Fitting a nanobody to a ribosomal protein

A surface that mixes oily side chains with acids and bases poses a chemical problem: a binder has to cover the nonpolar parts while compensating the polar groups for the water they lose. The site here is such a surface, formed by helices, strands and loops of a ribosomal protein eL8/eL30/eS12/Gadd45 domain-containing protein from unclassified Candidatus Epulonipiscium.

Target sequence: MNKIYQLLSLSQKGRNLISGEFAAKQAVLDNKAFLVIVSKEASENTKKLFRDKCNYRNISIRIWGESSLLGKCLGKDYRVVIALTNEKLATKILSMIDEHEPIPGQSLIEK

Starting nanobody (VHH): QVQLVETGGGLVQPGGSLRLSCTASGYTFSLNYMNWVRQAPGKGLEWLSGISPDGTKTYYVDSVKGRFTISRDNAKNTLYLQMNSLQPDDTAVYFCAALQILLTPSHVKIYWGQGTQVTVSS

Here is the predicted structure of the unmutated complex.
Amino acid sequence: MNKIYQLLSLSQKGRNLISGEFAAKQAVLDNKAFLVIVSKEASENTKKLFRDKCNYRNISIRIWGESSLLGKCLGKDYRVVIALTNEKLATKILSMIDEHEPIPGQSLIEK
Amino acid sequence: QVQLVETGGGLVQPGGSLRLSCTASGYTFSLNYMNWVRQAPGKGLEWLSGISPDGTKTYYVDSVKGRFTISRDNAKNTLYLQMNSLQPDDTAVYFCAALQILLTPSHVKIYWGQGTQVTVSS
């Protein structure tokens, strides 16, 4: 199992994670979310909704993971949206999701 | 809102060292990619170094590799730049910059500090 799914399971056990589209949306609107994960398999409408809500509130969002695996690590059949509500766990998970990306700062800053 | 304040600049002789600090006030410090950038007199901005949100990945422009070390302390909302073996051409205003990547590079927020002057001169 991918290490990120293991950290998500740990986050659920510690009550540091809210999952499900409605509940995650409320966590975003209440400014409780540090990181939102939307499954790659989410509808474009769902991706847009969370992207817009998170951008307005300066909450980081990532399109990551399969809905079946997100569900399984949380004890559910499927999960499409997850909100991480603990800063340290969100920071670690974000860094792990971004681990394979080029560093973003140089080209963005020098432009 | 995030505020970034640089400290630790000053006058130093060639070969000397300085440690810059950048203290953030704001909720999002630990979720930002942090960077050091400098601007020499009459020149454009030059990116020097970057560090991932959890501090596990660090990056440097070739001209400062081995001389400068970036680090962060998320508990203190502080970014550091240790600068060794300073030379006159390192003279510049040094800025910290917080980069929040919300989804893609086109969905990024950038926050800048006010800058701190570093002068390397005999």

All structures and outcomes here are predicted by a model rather than measured, and real binding may differ. Numbering runs sequentially along each chain and follows no antibody scheme. Each mutant makes one edit to the template, the best design so far, and is compared with it.

Q: What does Y33K do in the nanobody's first binding loop, CDR1?

A: Predicted affinity falls. Y33 hydrogen-bonds to the target's D98 and rests against P104, whereas the lysine mutant cannot be placed reliably. Lysine could pair with an aspartate, but its flexible chain is probably a poor substitute for a rigid ring.

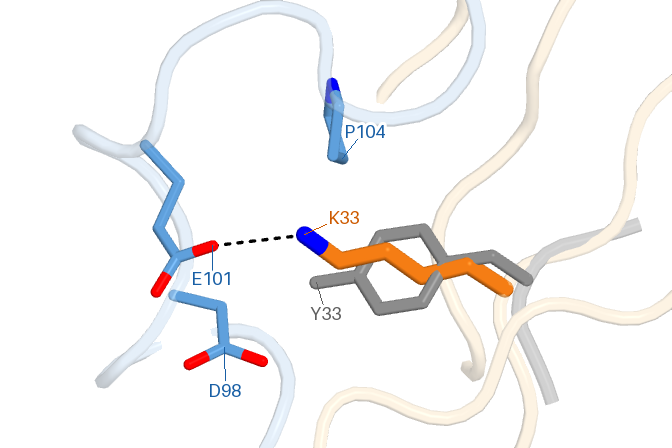
Y33K is shown with the old side chain in gray, the new one in orange, and target residues D98, E101 and P104 in blue. Dashes in these pictures mark polar contacts in a single prediction; a bond that most other predictions lack is treated as absent in the text.

Q: How does L31V, also in CDR1, fare?

A: Computed binding goes down. L31 lies against a largely nonpolar patch formed by the target's F34, A90 and T91. The mutant's position is uncertain, but valine may be too short to fill that space.

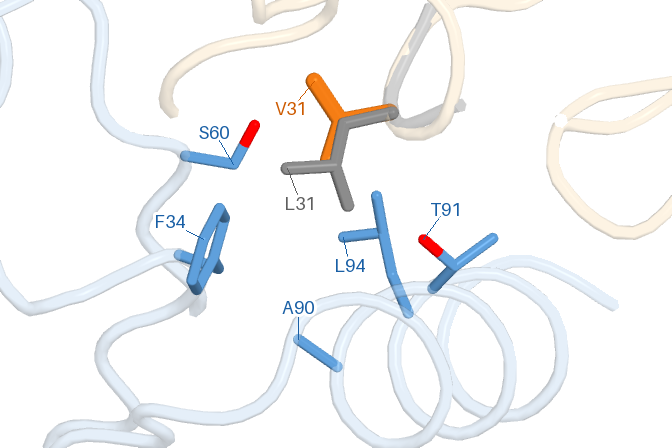
L31V is shown with target residues F34, A90, T91 and L94.

Q: What about S30D, next door?

A: The predicted effect is negative. S30 hydrogen-bonds to the target's E87 and T91, and with aspartate no dependable arrangement emerges. Repulsion from the acidic E87 is a likely cause.

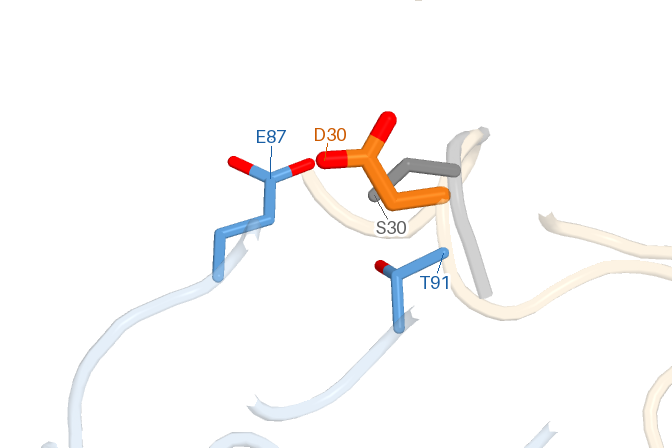
S30D is laid onto the template's pose beside target residues E87 and T91.

Q: What happens with L31Y?

A: Predicted affinity decreases. The leucine's fit against target F34, A90 and T91 gives way to an uncertain complex. Tyrosine is larger and more polar, so together with the valine result this suggests a patch selective for size and shape.

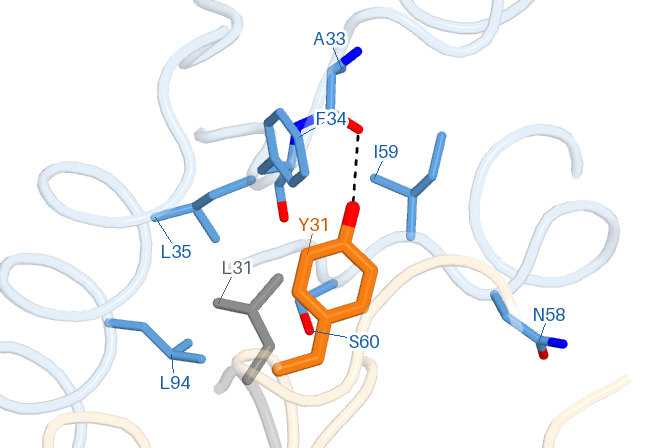
L31Y is shown among target residues including F34, N58, S60 and L94.

Q: In CDR2, what is the effect of D54Y?

A: It is predicted to be negative. D54 forms a salt bridge with the target's K92 and hydrogen-bonds to S95 through both side chain and backbone. The model cannot settle on how the mutant sits, plausibly because tyrosine offers K92 no opposite charge.

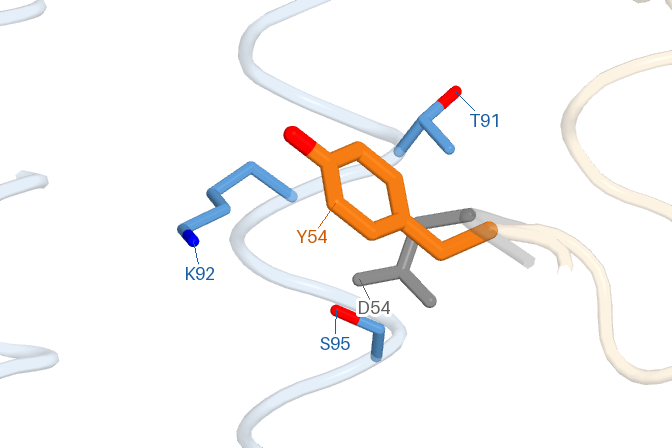
D54Y is shown with target residues T91, K92 and S95.

Q: How does L103F fare in CDR3?

A: Predicted affinity rises, and this mutant becomes the template. Both side chains press against the target's R51, I61 and I63. The broader ring probably covers the isoleucines more fully, and aromatic faces also pair well with arginine.

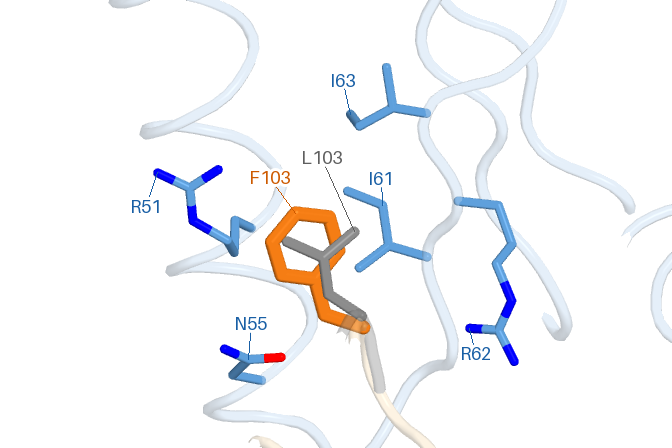
L103F is shown with target residues R51, I61 and I63.

Q: What does K57R do in CDR2?

A: Computed binding goes up, and the edit joins L103F in the template. K57 has no consistent partner, while R57 leans on the target's E99 and hydrogen-bonds to the backbone of E99 and E101. The charge is unchanged, so the gain likely comes from arginine's reach and its fan of hydrogen-bond donors.

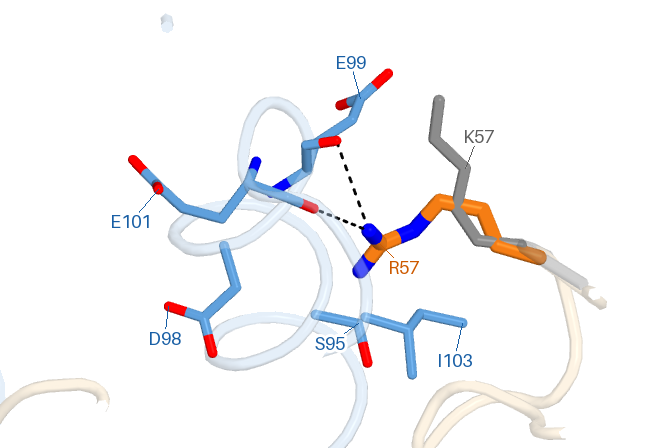
K57R is shown with target residues D98, E99 and E101.

Q: And G50D, in the same loop?

A: Predicted affinity falls sharply. G50 only grazes the target's I103, and the mutant has no trustworthy placement. Aspartate may crowd this spot and bury a charge beside a nonpolar side chain.

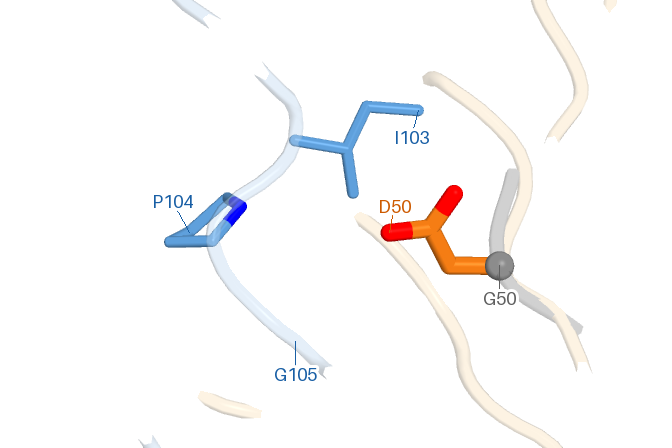
G50D is laid onto the template's pose near target residues I103, P104 and G105.

Q: What comes of D54Q?

A: Computed binding goes down a long way. The aspartate's links to target K92 and S95 are replaced by nothing the model can place with confidence. Glutamine can hydrogen-bond but is longer and neutral, which points to charge or fit as the cause.

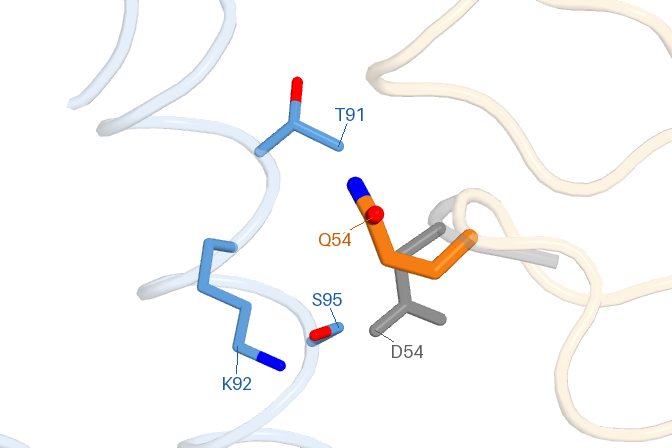
D54Q is shown with target residues T91, K92 and S95.

Q: In CDR3, how does K109Y compare?

A: Predicted affinity decreases. K109 lies against the target's N58 and hydrogen-bonds to it, while the tyrosine merely brushes N55. Lysine's charge or flexible length may matter, though this mutant cannot separate those from the lost contact.

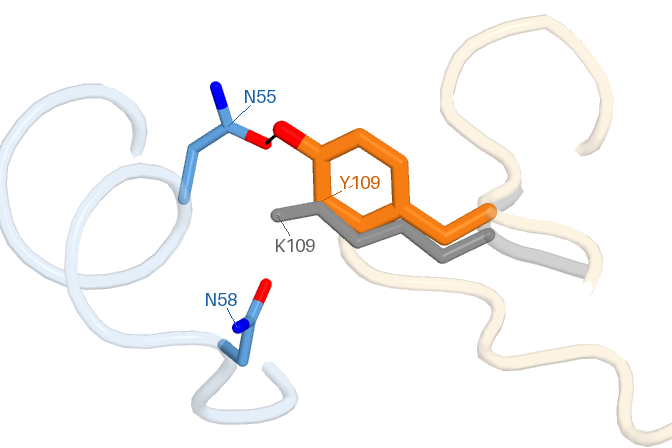
K109Y is shown with target residues N55 and N58.

Q: Back in CDR1, what does S30T do?

A: Computed binding stays about the same, and the template keeps serine. Threonine preserves the hydrogen bonds to target E87 and T91, adding some packing on E87 and a backbone hydrogen bond to T91. The shared hydroxyl seems to be what counts.

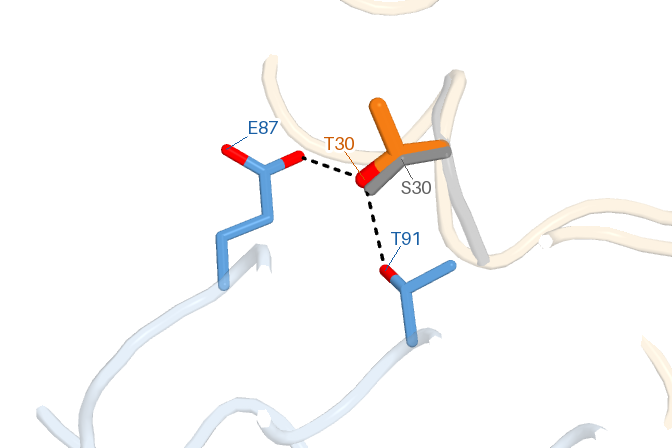
S30T is shown with target residues E87 and T91.

Q: How does D54Y fare now that the template carries L103F and K57R?

A: The predicted effect is strongly negative. The aspartate that pairs with target K92 and touches S95 is gone, and the complex is again poorly defined. The gains elsewhere apparently cannot cover for it.

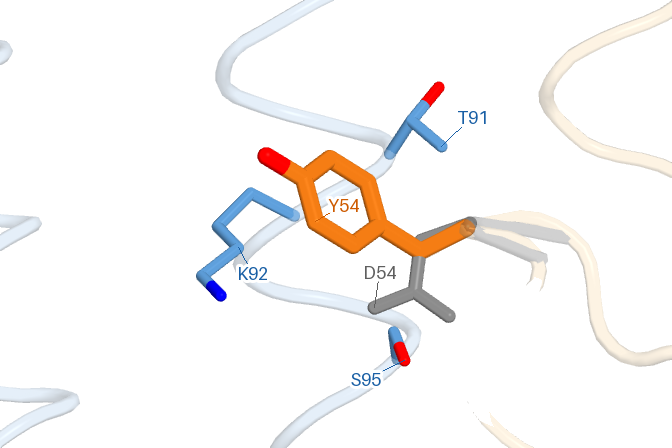
D54Y is shown beside target residues T91, K92 and S95.

Q: What about L31S?

A: Predicted affinity falls steeply. In this template L31 nestles against the target's F34, A90, T91 and L94, while the serine mutant finds no convincing fit. A small polar side chain presumably leaves that patch uncovered.

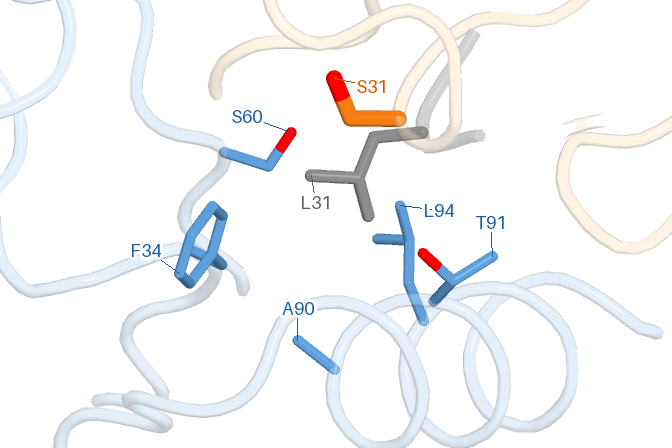
L31S is shown with target residues F34, A90, T91 and L94.

Q: What happens with D54S?

A: Computed binding goes down sharply. Serine hydrogen-bonds to the target's S95 through both backbone and side chain, but the salt bridge to K92 is missing. Since tyrosine and glutamine also lose ground, the negative charge looks like the key property.

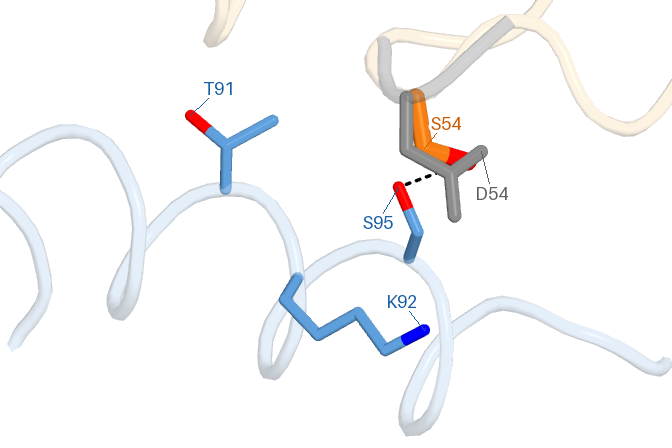
D54S is shown with target residues T91, K92 and S95.

Q: What does S52N do in CDR2?

A: Predicted affinity increases greatly, and the edit enters the template. S52 makes only glancing contact with the target's I103, and N52 just skims S95 and I103. Elsewhere, the binder's Q100 gains a hydrogen bond to target S60, while the binder's Y33 stops resting on target P104. The interface may shift subtly, but these contacts do not explain so large a gain.

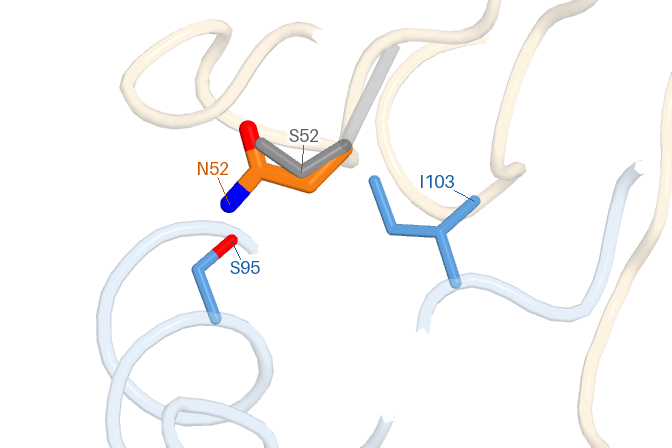
S52N is shown with target residues S95 and I103.

Q: How does K109S fare in CDR3?

A: The predicted effect is negative, so lysine stays. K109 now hardly reaches the target's N58, whereas serine hydrogen-bonds to it, and the binder's L99 gains contact with target G105. The contacts leave this loss unexplained.

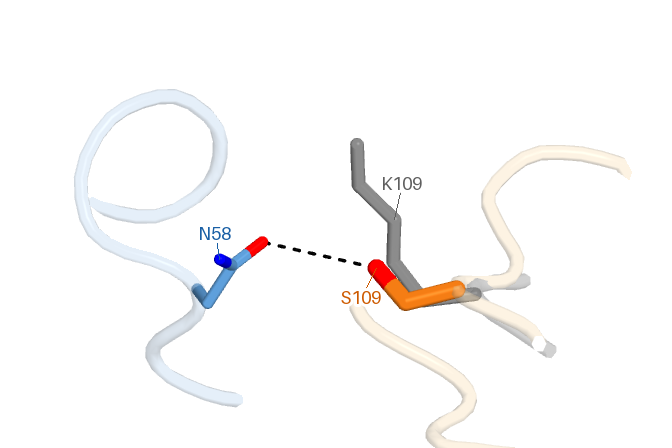
K109S is shown with target residue N58.

The best design overall combines S52N, K57R and L103F. Its predicted affinity is far above that of the start, and its interface is modelled with confidence.

Final sequence: QVQLVETGGGLVQPGGSLRLSCTASGYTFSLNYMNWVRQAPGKGLEWLSGINPDGTRTYYVDSVKGRFTISRDNAKNTLYLQMNSLQPDDTAVYFCAALQILFTPSHVKIYWGQGTQVTVSS

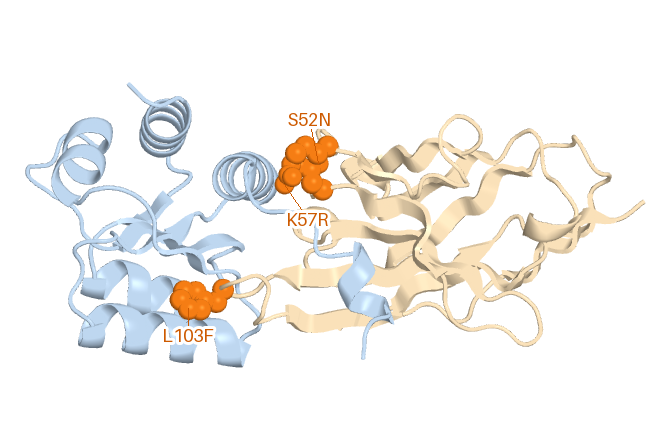
The final complex is shown with the target in pale blue, the binder in pale orange, and the side chains that differ from the start as orange spheres.

In CDR1, the predictions favor a small hydroxyl side chain at position 30 for the target's E87 and T91, leucine at 31 for the patch around F34, and tyrosine at 33 for D98. In CDR2, they favor glycine at 50, asparagine at 52, aspartate at 54 opposite the target's K92, and arginine at 57 to reach the backbone of D98, E99 and E101.

In CDR3, they favor phenylalanine at 103 against the target's R51, I61 and I63 and, for unclear reasons, lysine at 109. The binder's I101 and L102 add backbone hydrogen bonds along target residues S60 to R62, and its framework residues V37 and W47 cover target I109 and Q106, though no mutant tests these.

The changes the predictions disfavor are an aspartate at binder position 30 or 50, a neutral residue at 54, lysine at 33, tyrosine or serine at 109, and a side chain smaller, bulkier or more polar than leucine at 31.